# Mutating a nanobody against a tRNA methyltransferase

Target, tRNA methyltransferase: MQSIDLRGVTCPTNFVMAKLKLEDIEVGTTVEFLLDDGEPVKNVPRSLKDEGHKLLGLQERDGYYVLTLEKGAE

Starting nanobody binder, numbered sequentially rather than by an antibody scheme: EVQLVESGGGVVQPGGSLRLSCAASGFTDDLGLMYWYRQAAGIERELIASIIYYDITNYADSVKGRFTISRDNSENTMYLQMNSLRAEDTGLYYCVKRSSAGDPYDEANYVWGQGTLVTVSS

Modelled complex:
């Protein structure tokens, strides 16, 4: 499972980076994103869901989150 | 003044059910990170359920399949449905809210209710 670390990147750059990484990922593939607490975890998953991806899970860690996402069709 | 008020505790026989409520008031930040903890006599507090952003839920193995956490964002109220209760579920149940932008190790970022007592006995 591919893991993409977006910690330390503010909105909206983190969302743009997530979109770019997902362009090279096959539909149906499960991907993890590491997101900072605060605005990133509140906004990036919503924006990715709006792009057609499926939110499979969200796990709390020590000061950050792991988003599990299924690449959706464009 | 921020406040979490639990209710719904009581005495119930093994195999019974209870529904706990947690009413939140006075918060200026989001209520996206909320938790149920419990504490039996002589034991450290145990995290038993969480409901976080996007209503994603997580459960301790000891309660999974028997307890269901939920919330009503229009009422600022969180619930814990407790089914198939056992003697070991006896304890003080706390509603907890964590600040969305704070250090998770800093106790100042957590607000705790006073707790509601659940007693499972015949």
């Amino acid at each position: 499972m591919q893991s993409i670390d977006l910690r330390g990147v503010t909105c909206p750059t983190n969302f743009v980076m997530a979109k770019l990484k997902l362009e090279d990922i096959e539909v149906g593939t499960t991907v993890e994103f590491l997101l900072d607490d605060g605005e990133p975890v509140k906004n990036v998953p919503r924006s990715l869901k709006d792009e057609g991806h499926k939110l499979l899970g969200l796990q709390e860690r020590d000061g950050y989150y792991v988003l599990t996402l299924e690449k959706g069709a464009e | 003044e921020v406040q979490l008020v639990e209710s719904g505790g009581g005495v119930v026989q093994p195999g019974g059910s209870l529904r706990l409520s947690c009413a939140a008031s006075g918060f200026t930040d989001d209520l996206g990170l909320m938790y149920w903890y419990r504490q039996a006599a002589g034991i450290e507090r145990e995290l038993i359920a969480s409901i976080i952003y996007y209503d994603i839920t997580n459960y301790a193995d000891s309660v999974k399949g028997r307890f269901t956490i939920s919330r009503d964002n229009s009422e600022n109220t969180m619930y814990l449905q407790m089914n198939s209760l056992r003697a070991e579920d006896t304890g003080l149940y706390y509603c907890v809210k964590r600040s969305s932008a704070g250090d998770p190790y800093d106790e100042a970022n957590y607000v705790w209710g006073q707790g509601t007592l659940v007693t499972v006995s015949s």

All structures and binding effects described here are computed predictions, not measurements.

## 1. Ile56 to Phe

Mutating Ile56 to Phe in the binder's CDR2 greatly improves predicted binding. Isoleucine rests on target Gly57 and Leu58, while phenylalanine covers the strand from Leu55 through Leu58. The broad ring probably fits well where glycine leaves the strand exposed. Although binder Tyr54 loses some contacts, this design becomes the baseline.

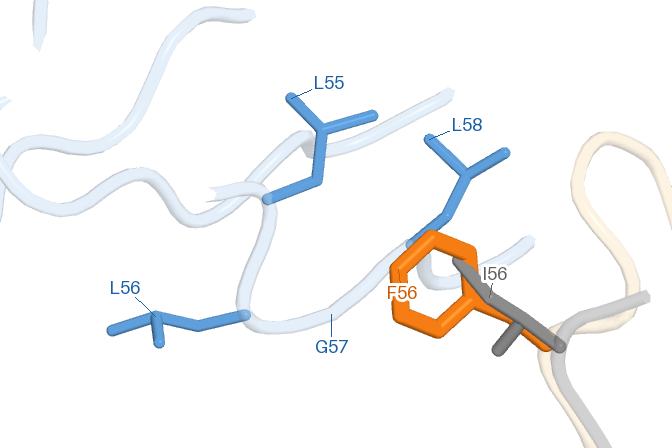
Ile56 to Phe beside target Leu55 through Leu58, with the old side chain gray, the new one orange and target residues blue. Each close-up shows one of several predicted models, with close polar atoms joined by dashes; the text counts only contacts that most of the models share.

## 2. Ile52 to Leu, Phe56 to Ile, Ser100 to Gly, Tyr110 to His

With these CDR2 and CDR3 mutations, the design is far less likely to bind, by the model. Ile56 gives up target Leu55 and Leu56, and binder Asp30 loses its salt bridge to target Lys42. Undoing the first mutation is a likely cause, though the others may contribute.

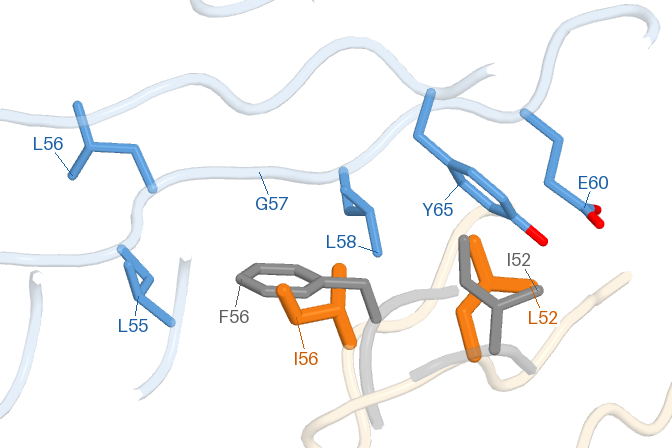
Phe56 to Ile and Ile52 to Leu, with target Leu55 through Leu58, Glu60 and Tyr65.

## 3. Asp30 to Tyr, Phe56 to Trp, Asn58 to His, Arg98 to His

Predicted binding is sharply reduced by this set, which spans all three CDRs. In the baseline, Asp30 forms a salt bridge with target Lys42, and Arg98 with target Asp37 and Glu60. Removing those charges may be costly, but the variant cannot be placed reliably, so its contacts are unknown.

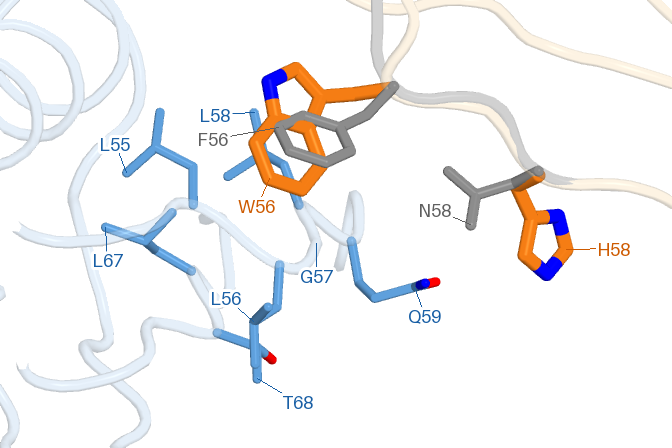
Phe56 to Trp and Asn58 to His, laid onto the earlier design's pose beside target Leu55 through Gln59.

## 4. Tyr54 to Asn

Changing Tyr54 to Asn in CDR2 greatly reduces predicted binding. Tyrosine lies against target Pro45, Arg46 and Leu55 and hydrogen-bonds to the helix backbone at Lys42 and Arg46. Asparagine only grazes Pro45 and Arg46, which suggests it is too short to fill this site.

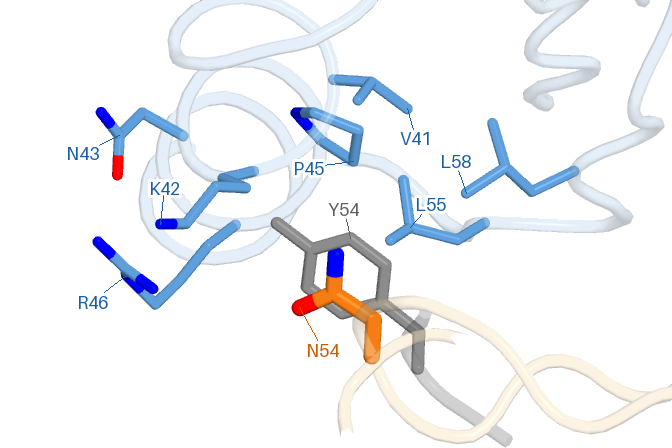
Tyr54 to Asn, with target Lys42, Pro45, Arg46 and Leu55.

## 5. Tyr54 to Phe, Ala101 to Thr

This pair makes the design more likely to bind, by the model, and both mutations enter the baseline. Phe54 loses the hydrogen bonds and the contact with target Leu55 but stays against Pro45 and Arg46. Position 101, in CDR3, has no lasting contact before or after. The ring at 54 seems to matter more than the hydroxyl, though the contacts do not explain the gain.

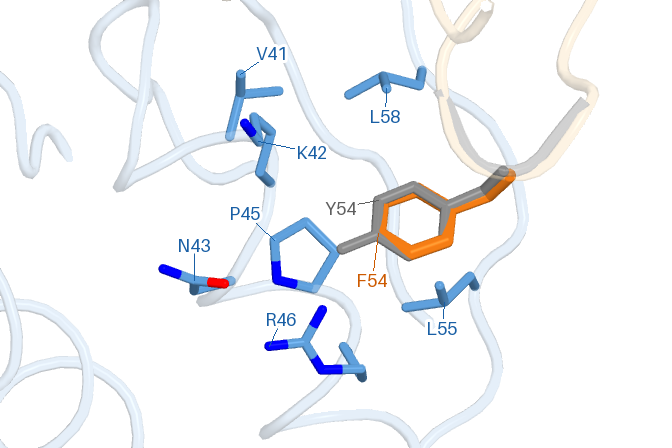
Tyr54 to Phe, with target Lys42, Pro45, Arg46 and Leu55.

## 6. Phe56 to Tyr

Predicted binding is reduced on changing Phe56 to Tyr. The ring keeps target Gly57 and Leu58 but leaves Leu55 and Leu56, and binder Phe54 loses target Arg46. A hydroxyl may be hard to accommodate on this nonpolar patch. The baseline keeps Phe56.

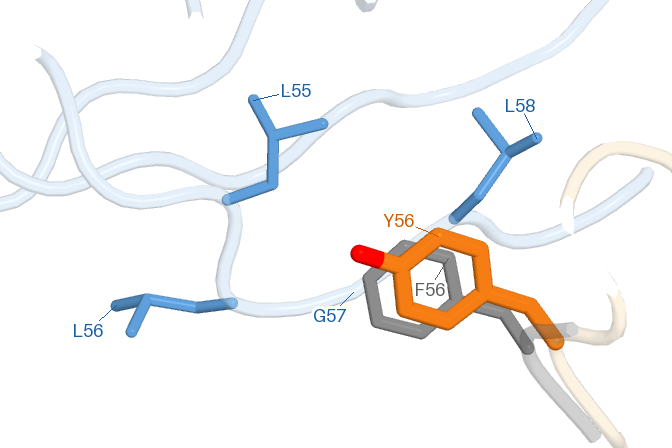
Phe56 to Tyr, with target Leu55 through Leu58.

## 7. Asp30 to Gln, Tyr53 to Val, Phe56 to Asn, Asn58 to Leu

By the model, these CDR1 and CDR2 mutations leave the design much less likely to bind. They remove the charge paired with target Lys42, the ring against target Val41 and Lys42, the ring along the strand, and the amide bonded to the backbone of target Leu58. No dependable arrangement emerges, so the losses cannot be weighed separately.

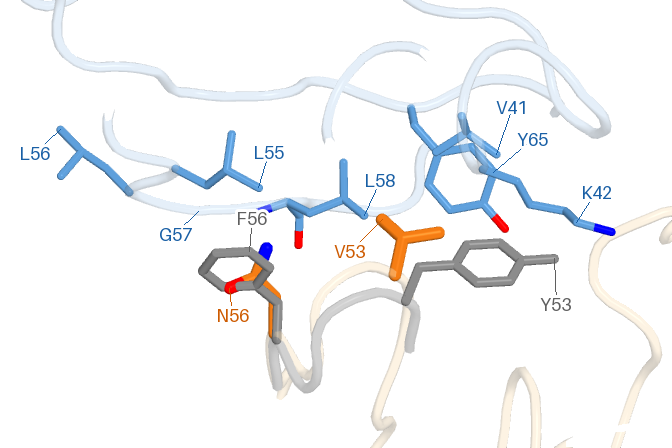
Phe56 to Asn and Tyr53 to Val, laid onto the earlier design's pose near target Val41, Lys42 and Leu55 through Leu58.

## 8. Tyr35 to Arg, Arg98 to Gln, Ser100 to Thr, Tyr105 to His

Predicted binding is essentially unchanged, and the baseline stays. In CDR1, Arg35 replaces tyrosine's hydrogen bond to target Glu60 with a salt bridge, and in CDR3 the Thr100 backbone bonds to target Lys42. Meanwhile Gln98 loses target Asp37, and His105 loses target Asp62 and Gly63. The gains and losses plausibly cancel.

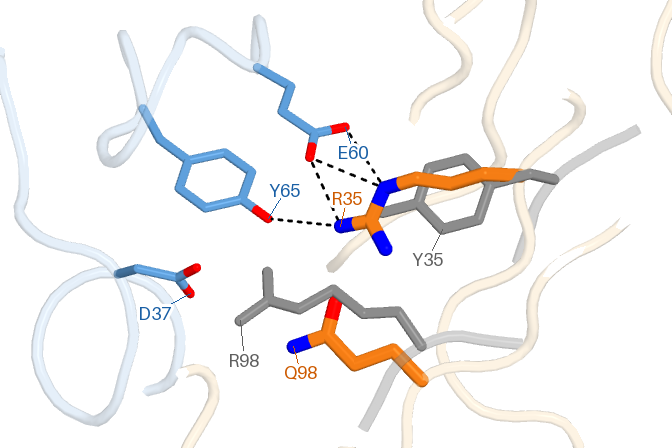
Tyr35 to Arg and Arg98 to Gln, with target Asp37, Glu60 and Tyr65.

## 9. Phe54 to Glu

Mutating Phe54 to Glu reduces predicted binding. Glutamate forms a salt bridge with target Lys49 and touches Arg46 and Leu55, but leaves Pro45. The new charge pair apparently does not make up for a ring stacked against proline.

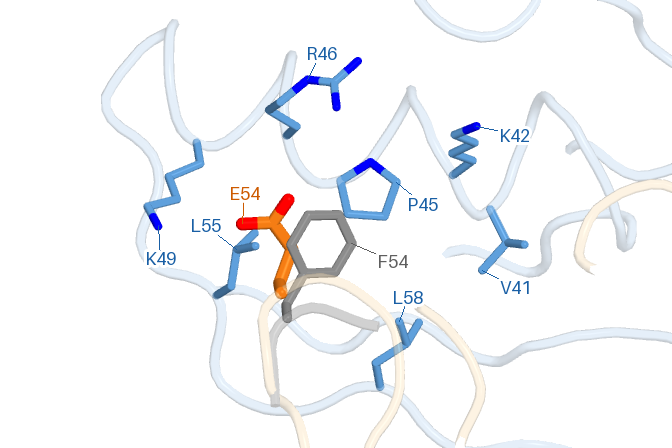
Phe54 to Glu, with target Pro45, Arg46, Lys49 and Leu55.

## 10. Leu33 to Asn, Ile52 to Leu, Tyr53 to Leu, Ser100 to Ile

Predicted binding is improved, and all four mutations join the baseline. In CDR1, Asn33 hydrogen-bonds to target Tyr65, which leucine only brushes. Leu52 keeps target Leu58 and trades Glu60 and Tyr65 for Gln59, while Leu53 retains target Val41 and Lys42.

Ile100 settles against target Gly38 and Lys42, which serine hardly reaches, and bonds to Lys42 through its backbone. Binder Gly102 and Pro104 now engage target Asp37, and Arg98 regains target Glu60. A better seated CDR3 may explain the gain, but no mutation is isolated.

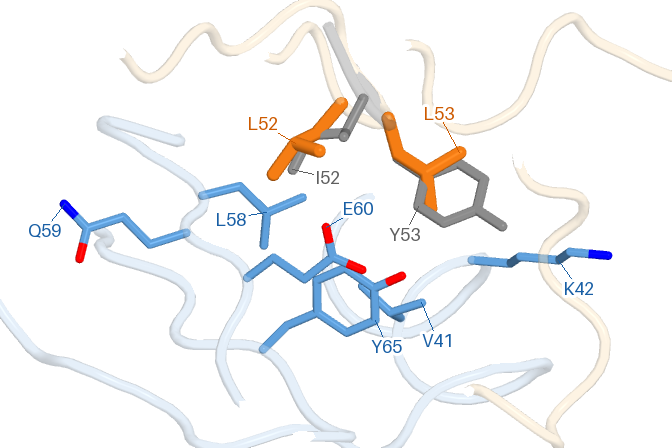
Ile52 to Leu and Tyr53 to Leu, with target Val41, Lys42, Leu58 and Gln59.

## 11. Tyr35 to Thr, Gly102 to Ala

The model rates this design far less likely to bind. The short Thr35 loses tyrosine's packing and hydrogen bond with target Glu60, and Ala102 loses the backbone bond to target Asp37. Glycine may permit a loop shape that alanine disfavors, though either mutation could dominate.

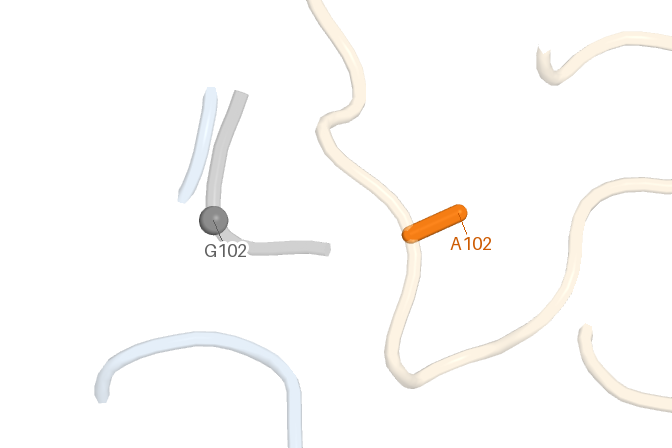
Gly102 to Ala, with the old binder laid onto the new pose and no target residue close enough to draw.

## 12. Thr101 to Arg

Changing Thr101 to Arg leaves predicted binding about the same, so threonine stays. Both side chains merely skim target Asp37 and Gly38. The added positive charge forms no salt bridge despite the nearby acid.

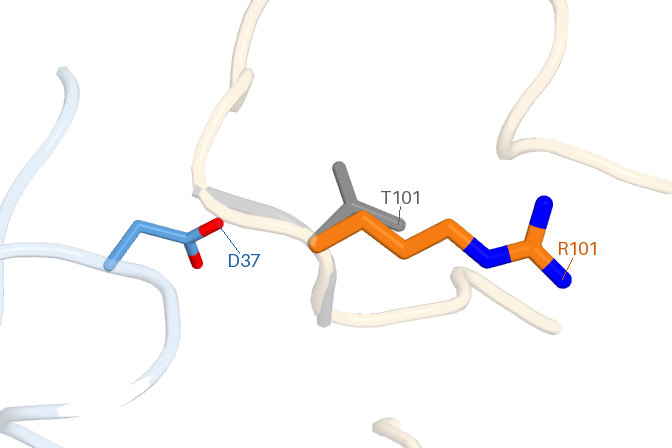
Thr101 to Arg, with target Asp37.

## 13. Leu53 to Glu

The mutation Leu53 to Glu strongly reduces predicted binding. Leucine sits against target Val41 and Lys42, whereas glutamate makes only glancing contact and does not pair with the lysine. Binder Ile100 and Gly102 also lose their backbone hydrogen bonds. This spot probably favors a nonpolar group against valine and the lysine's carbon chain.

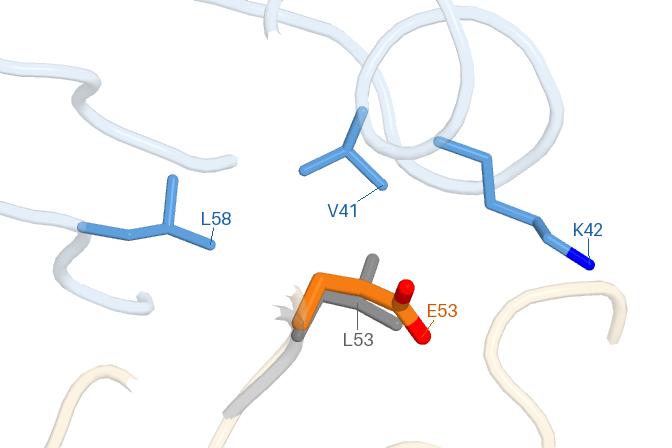
Leu53 to Glu, with target Val41, Lys42 and Leu58.

## 14. Asn33 to Leu, Phe54 to Tyr, Ile100 to Pro, Glu107 to Pro

Together these make the design much less likely to bind, by the model. Leu33 cannot hydrogen-bond to target Tyr65. Pro100 makes a backbone bond with target Gly38 but loses isoleucine's packing, and other CDR3 contacts fall away. These losses seem to outweigh the helix hydrogen bonds that Tyr54 restores. Position 107 stays off the interface.

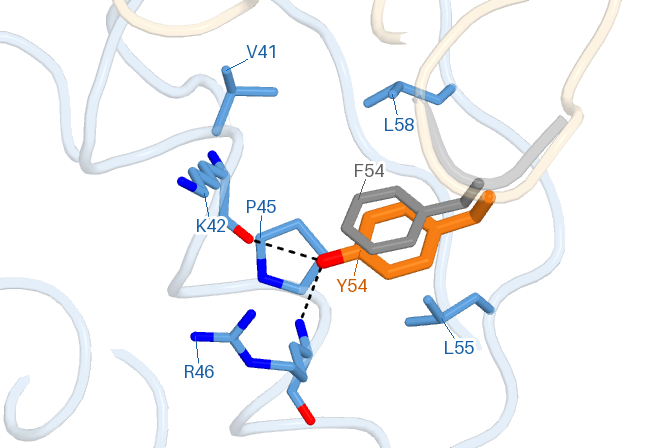
Phe54 to Tyr, with target Lys42, Pro45, Arg46 and Leu55.

## 15. Asp103 to Asn, Glu107 to Pro

Removing these two CDR3 acids leaves predicted binding roughly unchanged, and neither mutation is kept. Position 103 only brushes target Asp37 in either form, and 107 makes no stable contact. This tolerance suggests that Pro107 is not the main problem in design 14.

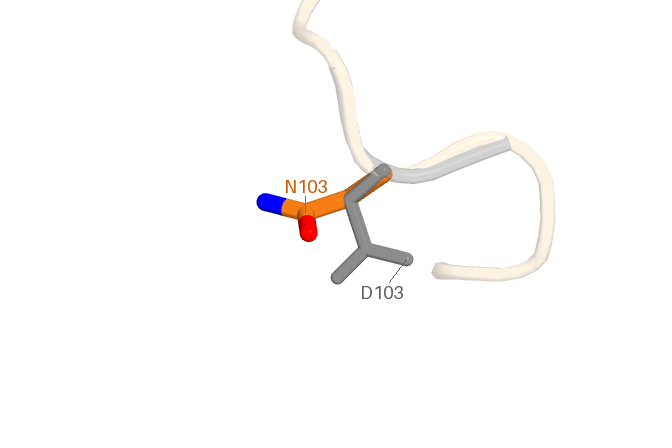
Asp103 to Asn, with no target residue near enough to draw.

## 16. Tyr35 to Ala, Phe54 to Tyr, Phe56 to Val, Pro104 to Ala

Predicted binding is greatly reduced. The mutations at 35, 56 and 104 shrink side chains that, in the baseline, meet target Glu60, the strand around Gly57, and Asp37 and Gly63, respectively. Lost packing is a reasonable explanation, but the variant's placement is too uncertain to confirm it.

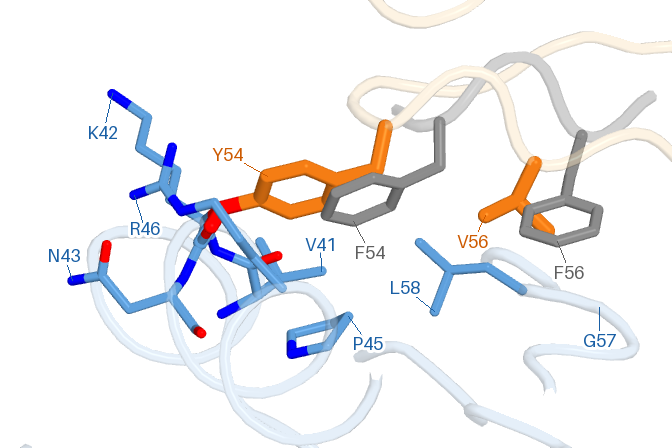
Phe54 to Tyr and Phe56 to Val, with target Pro45, Arg46, Gly57 and Leu58.

## 17. Asp29 to Ser, Asn33 to Leu, Thr101 to Ser, Tyr105 to Arg

This design is far less likely to bind, according to the model. Tyr105 lies on target Asp62 and Gly63 and hydrogen-bonds to Asp62, which arginine scarcely touches despite its opposite charge. Leu33 again loses the bond to target Tyr65. These changes probably matter more than those at the peripheral positions 29 and 101.

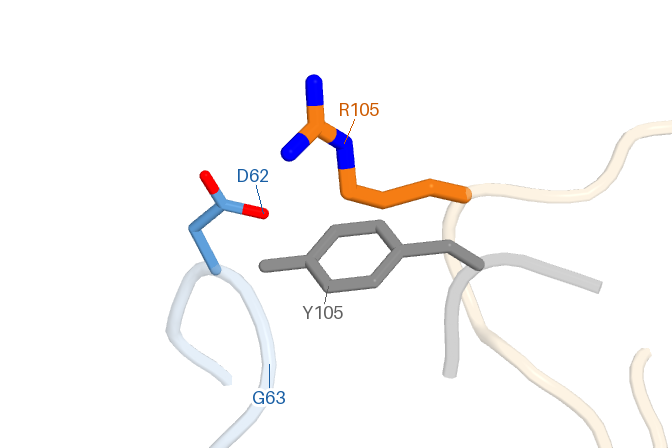
Tyr105 to Arg, with target Asp62 and Gly63.

## 18. Phe54 to Tyr, Ile100 to Ala

The pair sharply reduces predicted binding. Tyr54 recovers its bonds to the target helix backbone, but Ala100 loses target Gly38 and Lys42. Binder Gly102 also releases target Asp37, and Pro104 leaves target Gly63. A bulky residue at 100 may brace CDR3, although the tyrosine could share the blame.

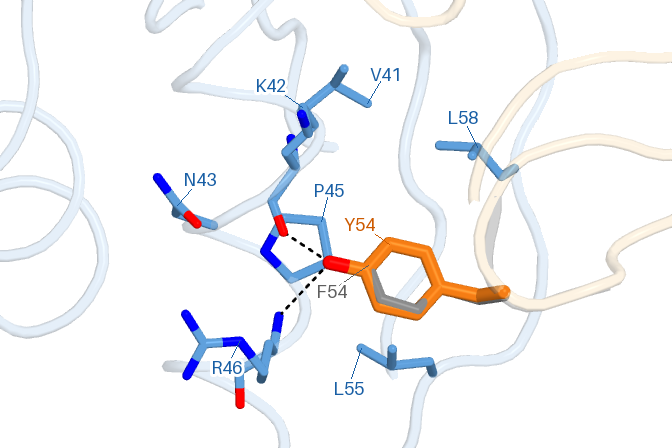
Phe54 to Tyr, with target Lys42, Pro45 and Arg46.

## 19. Ile100 to Val, Pro104 to Ala

Trimming these CDR3 side chains reduces predicted binding. Val100 still rests on target Gly38 and Lys42 but lacks the backbone hydrogen bond, and Ala104 loses target Asp37 and Gly63. Less contact surface and a more flexible loop may both contribute.

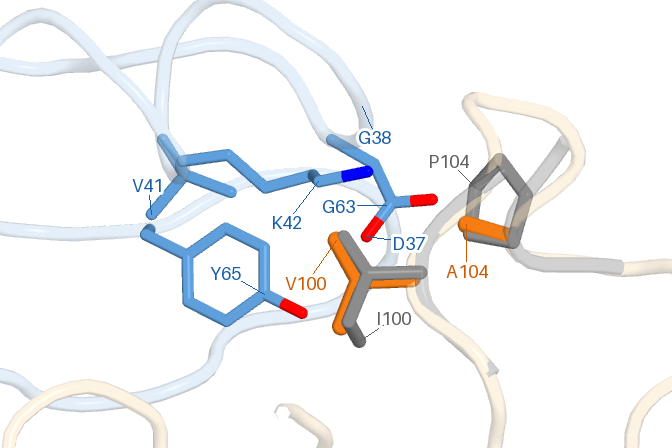
Ile100 to Val and Pro104 to Ala, with target Asp37, Gly38, Lys42 and Gly63.

## The resulting design

Design 10 is the best overall, with a confidently modelled interface and predicted binding far above the start. It carries Leu33 to Asn, Ile52 to Leu, Tyr53 to Leu, Tyr54 to Phe, Ile56 to Phe, Ser100 to Ile and Ala101 to Thr.

Its sequence: EVQLVESGGGVVQPGGSLRLSCAASGFTDDLGNMYWYRQAAGIERELIASILLFDFTNYADSVKGRFTISRDNSENTMYLQMNSLRAEDTGLYYCVKRSITGDPYDEANYVWGQGTLVTVSS

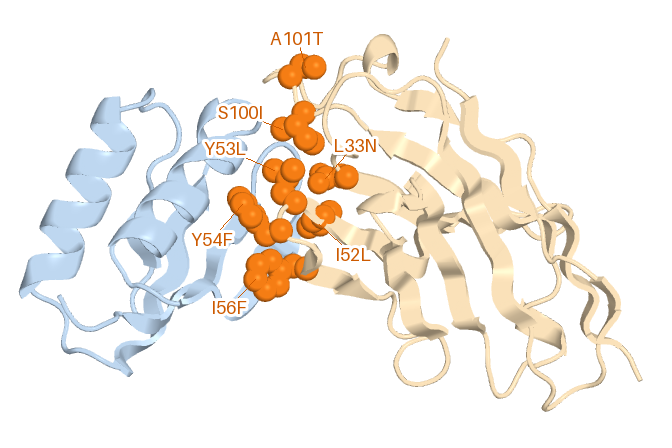
The whole final complex, with the target pale blue, the binder pale orange and side chains that differ from the start as orange spheres.

## What this target wants from a binder

The predictions favor a nonpolar CDR2 face: Phe56 along target Leu55 through Leu58, an aromatic ring at 54 against target Pro45, and a hydrophobic residue such as Leu53 against target Val41 and Lys42. Single mutations support each of these preferences.

Around that face, they favor polar contacts from binder Asn33 to target Tyr65, Tyr35 to target Glu60, and Arg98 to target Asp37 and Glu60. In CDR3, they favor bulky Ile100 on target Gly38 and Lys42, Gly102 and Pro104 at target Asp37, and Tyr105 on target Asp62 and Gly63. These preferences come from combined mutations and are individually less certain.

The predictions argue against glutamate at 53 or 54, asparagine at 54, isoleucine or tyrosine at 56, and trimming the CDR3 side chains that pack against the target. Binder positions 101, 103 and 107 appear more tolerant. Overall, the model favors keeping close packing over trading it for an extra charge or hydrogen bond.